The target was a putative bacterial endonuclease, with this sequence: MAGLVPAIYVRQHAIMHGGWVYILASAPNGILYVGVTSDLIRRIYEHRNGLVPGFTKRCGVKLLVYFERYEDIQTAIQREHNIKHWSRTWKVRLILRDNPEWKDLYDTIVQ

Its site combined strand residues, neighbouring helices and the C-terminal tail. The starting design was a 64-residue minibinder: QEEGESEEEREARVASIMNMLKNYLVIYNKNGKKPKLKKHMQELLKKLPEEEREKFMRMFRESQ

The two are predicted to dock like this:
């Protein structure tokens, strides 16, 4: 009977196909980079190890200082686009809401 | 409570903290890891009102 997917399976599946919007910093209150990914841990690992060519590698922008989750990757993409074009003041305000010390959040997400 | 913070600003900050804590649980569950209360999560919990802290701790225990 190929029909209904159980409600709990559908919920887990949506979570696995969601997206993350994140902000990297070069240092507390430093250079900022806004990105989006379907796999936050893997993507931040890549940034930290210089495996992503371009701006963040050239400028040493590697500290994960903020992230948000969306159940739909397209919503995350739109959010990333919006935040990317915010003023610096608004990006900093977003970070300080839950990370006023500019902690590198990588260690918390990997364990 | 932050000095000079409006009630609206406080509610936004509390919601942001709660969302961050929930997102840590989502990350751990996605990677098959049993959630642990890491240092940053403990710091965030201290910034929540007692009611919201208890709400999160209930979710955390249920994720075990």
């Amino acid at each position: 009977m190929a029909g209904l997917v159980p409600a709990i399976y559908v919920r887990q599946h949506a979570i696995m196909h969601g997206g993350w919007v994140y902000i990297l910093a070069s240092a507390p209150n430093g250079i900022l980079y806004v990105g989006v990914t379907s796999d936050l841990i893997r993507r931040i690992y890549e940034h930290r190890n210089g495996l992503v060519p371009g701006f963040t590698k050239r400028c040493g922008v590697k500290l994960l200082v903020y992230f948000e989750r969306y159940e739909d990757i397209q919503t995350a993409i739109q959010r990333e686009h919006n935040i990317k074009h915010w003023s610096r003041t608004w990006k900093v305000r977003l970070i300080l809401r839950d990370n006023p010390e500019w902690k590198d959040l990588y260690d918390t997400i990997v364990q | 409570q932050e000095e000079g913070e409006s009630e609206e600003e406080r509610e936004a900050r509390v919601a942001s903290i709660m969302n961050m804590l929930k997102n840590y649980l989502v990350i751990y569950n996605k990677n098959g890891k049993k959630p642990k209360l890491k240092k940053h999560m403990q710091e965030l919990l201290k910034k929540l009102p007692e009611e919201e802290r208890e709400k999160f701790m209930r979710m955390f225990r249920e994720s075990q």

The binder's first helix lay across target W20, F67 and I109, its loop ran beside the tail, and both helices reached target D98. All structures and outcomes here were computed, so each verdict reflects a model's picture of the interface and not a measurement.

The first variant changed N to F at binder position 23, in the first helix, where the asparagine rested against target W20 and F67. It was predicted to impair binding severely and was set aside. The model could not place the binder reliably, perhaps because the ring was too bulky for the space.

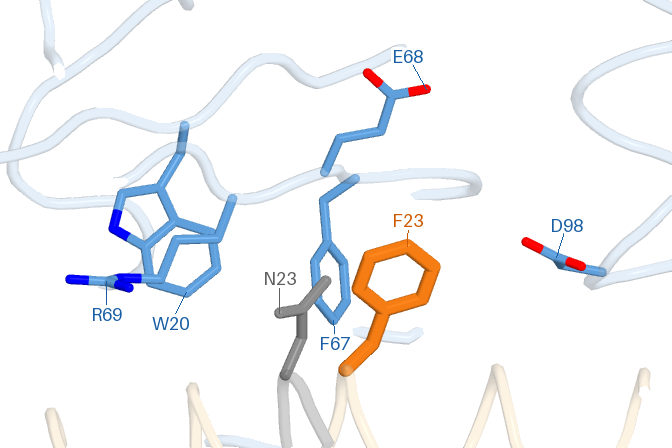
N to F at position 23 near target W20, F67, E68, R69 and D98, with the old side chain gray, the new one orange and target residues blue. These views use one predicted model apiece and draw its polar contacts as dashes; only those that persist from model to model count as bonds in the text.

Next, V to K at position 26 was paired with K to V at position 33. V26 had touched target W20 and R69, while K33, in the loop, hydrogen-bonded to the backbone of target V110. This was a far poorer predicted binder, and no dependable pose emerged. A lysine beside R69 may have been repelled, though either replacement could have been responsible.

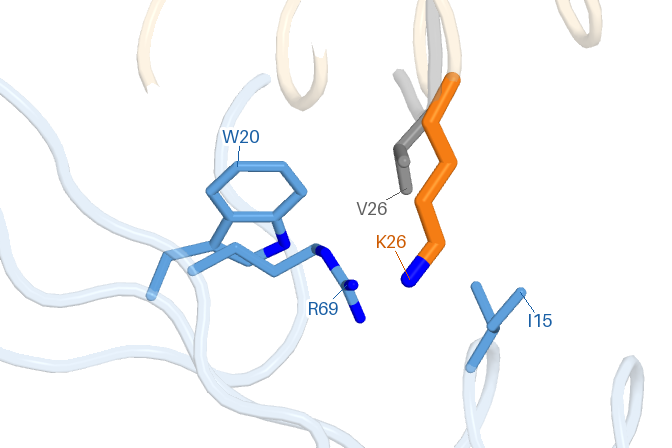
V to K at position 26, laid onto the earlier pose beside target I15, W20 and R69.

K to L at position 38 replaced a loop lysine lying against target T108 and Q111. The replacement was expected to enhance affinity greatly, and this became the best design so far. The leucine had no stable partner, but the binder shifted: its K34 and K36 met target Q111, K36 through a backbone hydrogen bond, while some first-helix packing was lost. Removing the lysine may have let the loop settle against the tail.

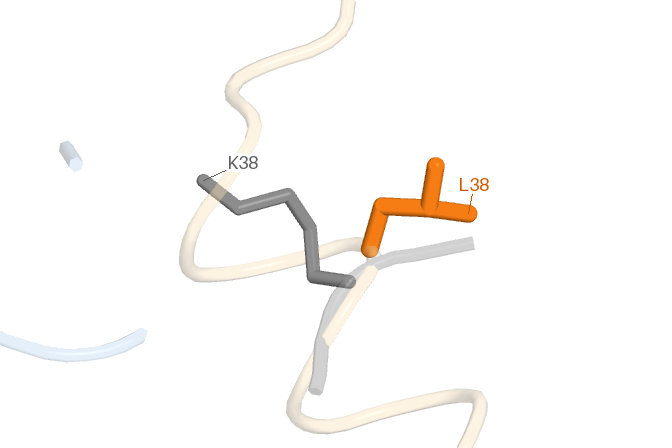
K to L at position 38, with the old binder laid onto the new pose.

With L38 carried forward, N to R at position 31 altered a first-helix residue touching target I41. It was predicted to impair binding sharply. The arginine still touched I41, so the contacts did not explain the loss, although a long, charged side chain may suit that nonpolar neighbour poorly.

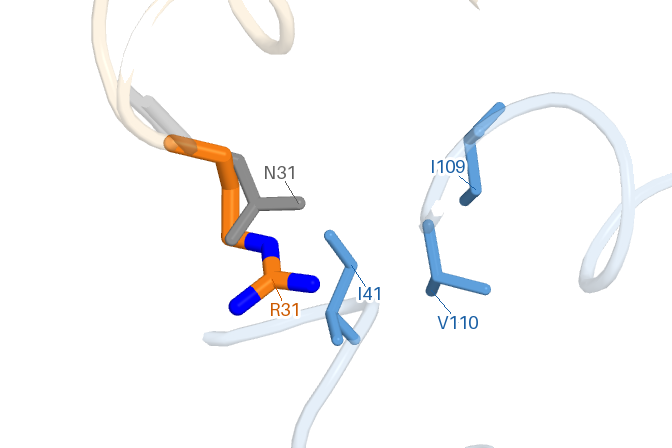
N to R at position 31, near target I41, I109 and V110.

I to V at position 27 shortened a first-helix side chain nestled against target W20, F67 and I109. The variant was a poorer predicted binder. Valine kept those partners, and binder N23 added contacts with target E68 and R69, but the smaller side chain probably filled the hydrophobic patch less fully.

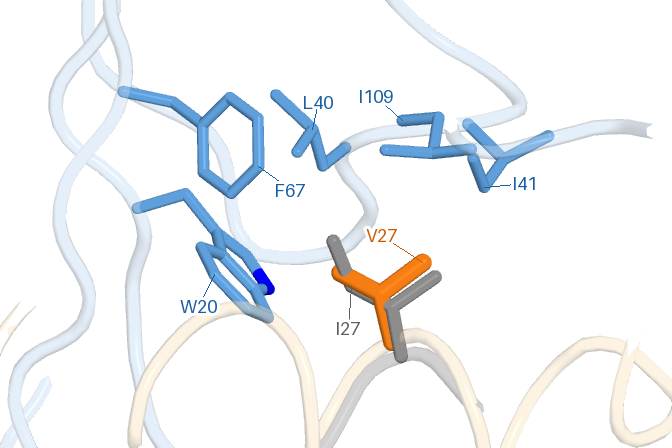
I to V at position 27, among target W20, L40, I41, F67 and I109.

S to I at position 16, earlier in that helix, removed a hydroxyl that hydrogen-bonded to target D98. This was expected to reduce affinity. Isoleucine leaned on target R97 instead, which apparently did not make up for the lost bond to the carboxylate.

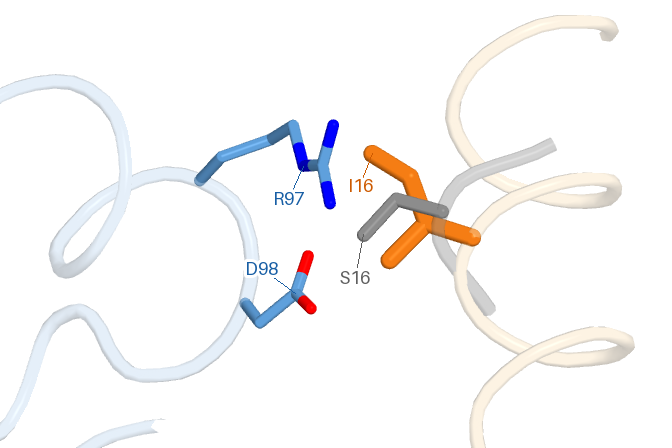
S to I at position 16, beside target R97 and D98.

K to E at position 30 reversed the charge of a first-helix residue with no lasting target contact. It was predicted to improve binding and joined L38 in the best design so far. The glutamate formed a salt bridge with target R69, and binder N23 gained a hydrogen bond to that arginine's backbone. Pairing opposite charges was the likely benefit.

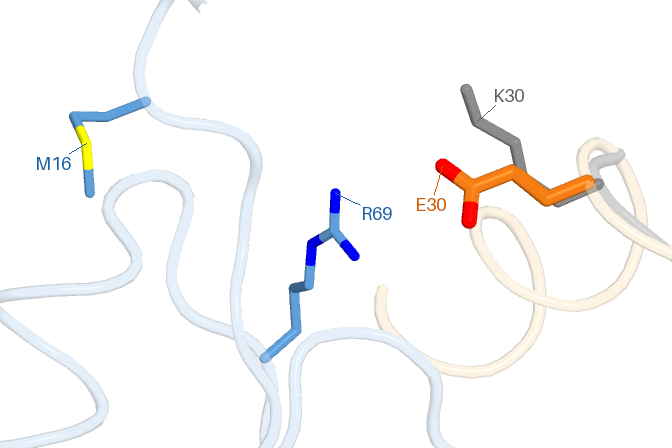
K to E at position 30, near target M16 and R69.

The following variant combined L to N at position 38 in the loop with K to R at position 47 in the second helix. Neither old residue had consistently touched the target. It was a better predicted binder, and both replacements were kept alongside E30. In a shifted pose, N38 met target T108, while R47 hydrogen-bonded to the backbone of target R97 and rested on P100. Binder I17 and M20 gained packing as the loop gave up some contact with target Q111. Either new side chain could have helped, and their effects were not separated.

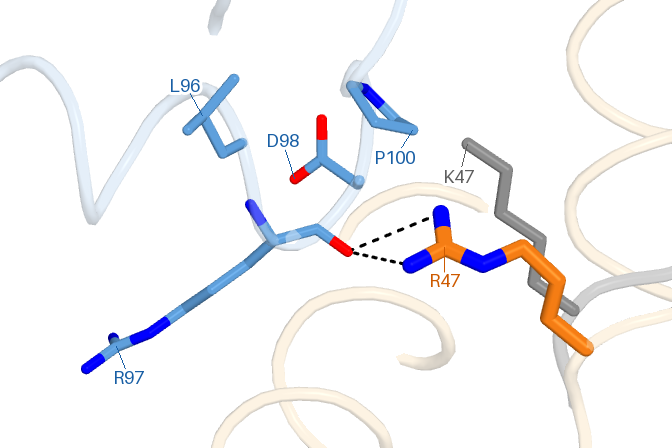
K to R at position 47 near target L96, R97, D98 and P100, with the old binder laid onto the new pose.

Y to L at position 24 replaced a first-helix tyrosine that lay against target F67, T108 and I109 and hydrogen-bonded to T108. Predicted binding was about the same, so the tyrosine stayed. Leucine reached the same residues without the hydrogen bond, amid gains and losses elsewhere. Nonpolar bulk seemed to matter more here than the hydroxyl.

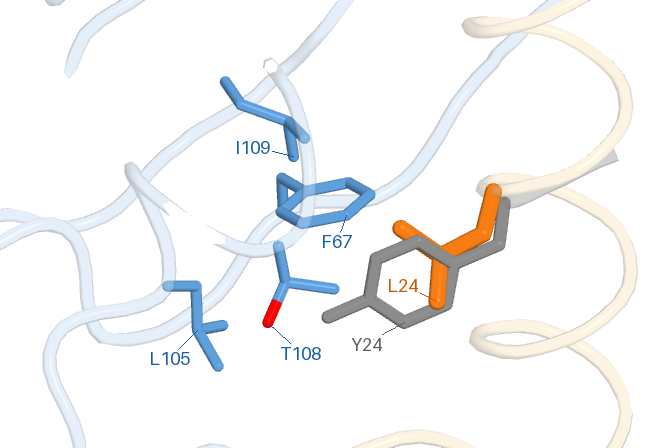
Y to L at position 24, facing target F67, L105, T108 and I109.

S to E at position 16 then came together with Y to N at position 24. The serine had touched target R97 and bonded to D98, and the tyrosine had covered target F67, T108 and I109. The pair was expected to reduce affinity greatly, and the binder's placement became uncertain. Glutamate may have repelled D98, and asparagine may have left the hydrophobic patch poorly covered, but neither effect was isolated.

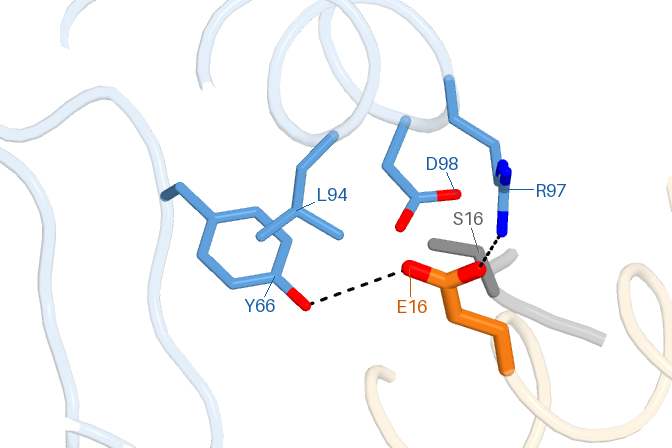
S to E at position 16, near target Y66, L94, R97 and D98.

N to D at position 23 swapped an amide for a similarly sized carboxylate. By then the asparagine touched target W20, F67 and E68 and hydrogen-bonded to the backbones of F67 and R69. The result was a much poorer predicted binder, with no trustworthy pose. Aspartate lacks the amide's hydrogen-bond donor and would bring negative charge near E68, so matching the size was probably not enough.

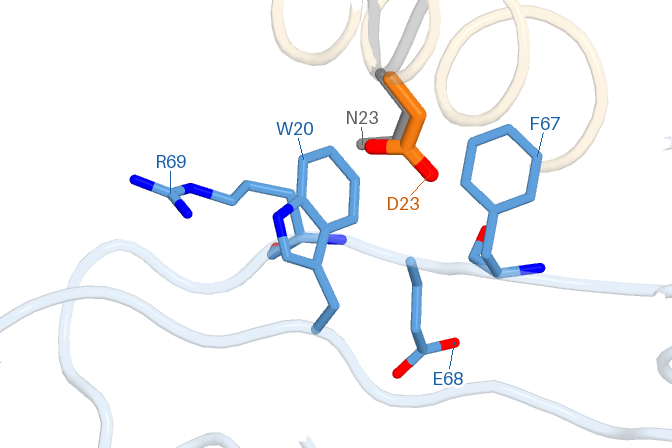
N to D at position 23, laid onto the earlier pose beside target W20, F67, E68 and R69.

Another variant joined I to D at position 17 with Y to T at position 24. I17, in the first helix, had rested on target D98, and Y24 on target F67, T108 and I109. Together they were predicted to impair binding heavily. The model found no convincing arrangement for the complex. Repulsion from D98, lost hydrophobic bulk at position 24, or both could have accounted for this.

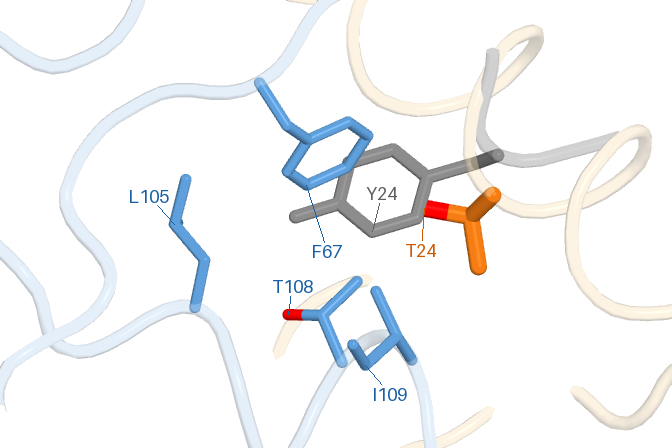
Y to T at position 24, near target F67, L105, T108 and I109.

K to H at position 33 changed the loop residue that hydrogen-bonded to the backbone of target V110. Expected affinity was essentially unchanged, and K33 was retained. Histidine lost that bond but lay against target Q111, suggesting that one contact with the tail could stand in for another.

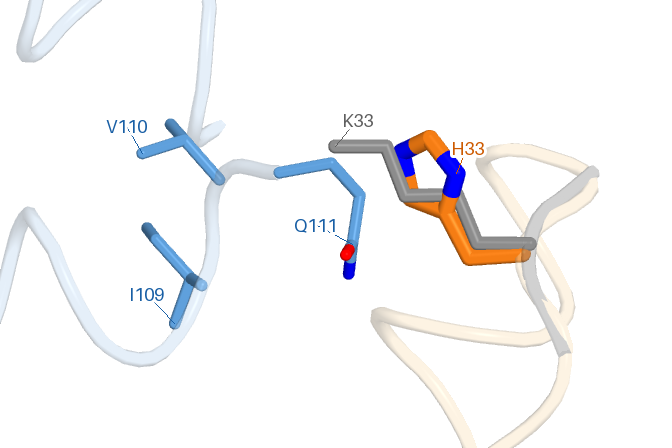
K to H at position 33, beside target I109, V110 and Q111.

I to L at position 27 moved the branch point of a side chain that now sat among target W20, L40, I41 and I109. The variant was a comparable predicted binder and was not adopted. Leucine held the same partners, although neighbouring binder residues lost some contacts and binder H40 reached target T108. Taken with the valine result, this suggested that volume counted for more than branching.

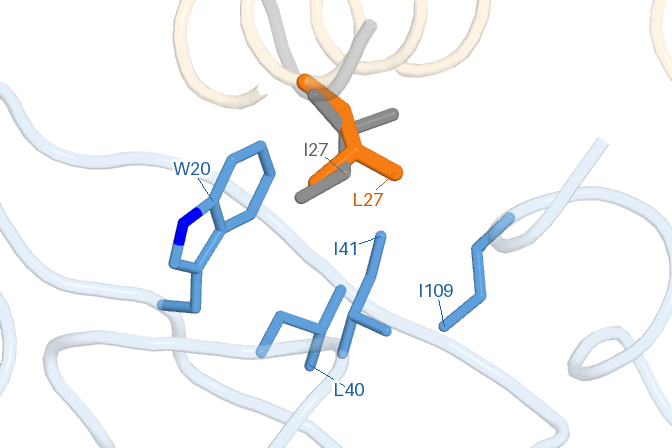
I to L at position 27, among target W20, L40, I41 and I109.

V to H at position 26 put a ring where valine had touched target W20 and R69. Predicted binding stayed roughly level, and V26 remained. Histidine met both residues, while contacts elsewhere were traded. The position seemed to have room for a larger, mostly uncharged side chain.

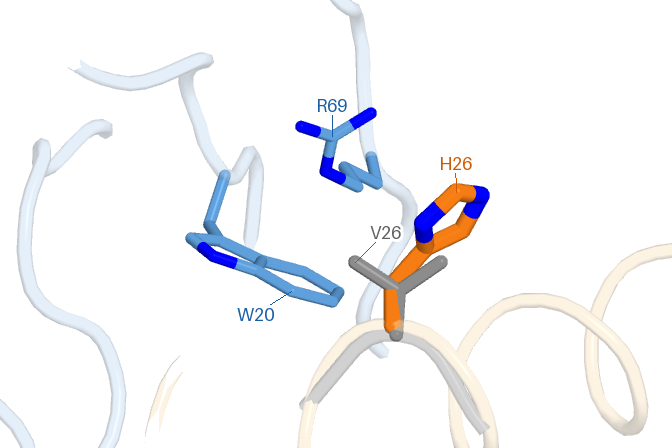
V to H at position 26, beside target W20 and R69.

N to K at position 23 replaced the amide that fitted against target W20, F67 and E68 and bonded to the strand backbone. It was expected to reduce affinity substantially. Lysine kept the packing and backbone bond at target F67 and formed a salt bridge with D98, but lost W20, E68 and the bond to R69. Binder Y24 also lost its bond to target T108. As with phenylalanine and aspartate, the likely problem was the absence of a compact, neutral group able both to donate and to accept hydrogen bonds.

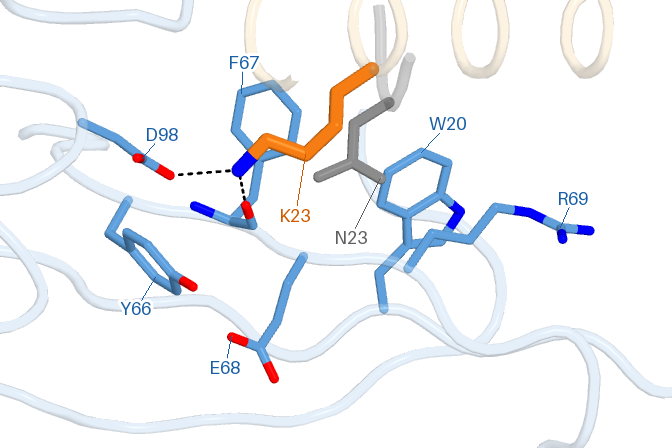
N to K at position 23, near target W20, Y66, F67, E68, R69 and D98.

The best design overall, a far better predicted binder than the start, carried K to E at position 30, K to N at position 38 and K to R at position 47. Its interface was modelled with confidence, and its sequence was: QEEGESEEEREARVASIMNMLKNYLVIYNENGKKPKLNKHMQELLKRLPEEEREKFMRMFRESQ

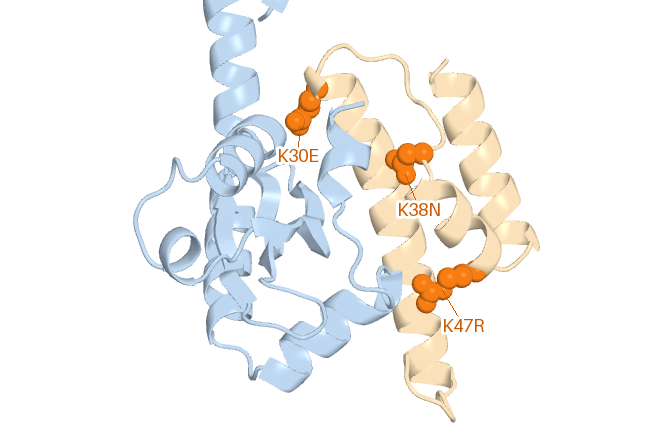
The whole final complex, with the target pale blue, the binder pale orange and side chains that differ from the start as orange spheres.

For this target, the predictions favored a first helix combining hydrophobic cover with well-placed polar groups. Binder position 23 called for asparagine, bonded to the target backbone at F67 and R69. Position 24 suited tyrosine or leucine over target F67 and I109, and position 27 suited isoleucine or leucine against target W20 and I109. Serine was preferred at position 16, beside target D98, and glutamate at position 30, opposite target R69. Binder positions 26 and 33 each tolerated histidine. Beyond the first helix, the predictions favored an uncharged residue over lysine at position 38, with N38 and R47 together doing best.

They argued against phenylalanine or a charge at binder position 23, a smaller side chain at 27, isoleucine at 16 and arginine at 31. Acids near target D98, small polar residues at binder position 24, and lysine at 26 with valine at 33 also looked unfavorable, though that evidence came only from paired replacements.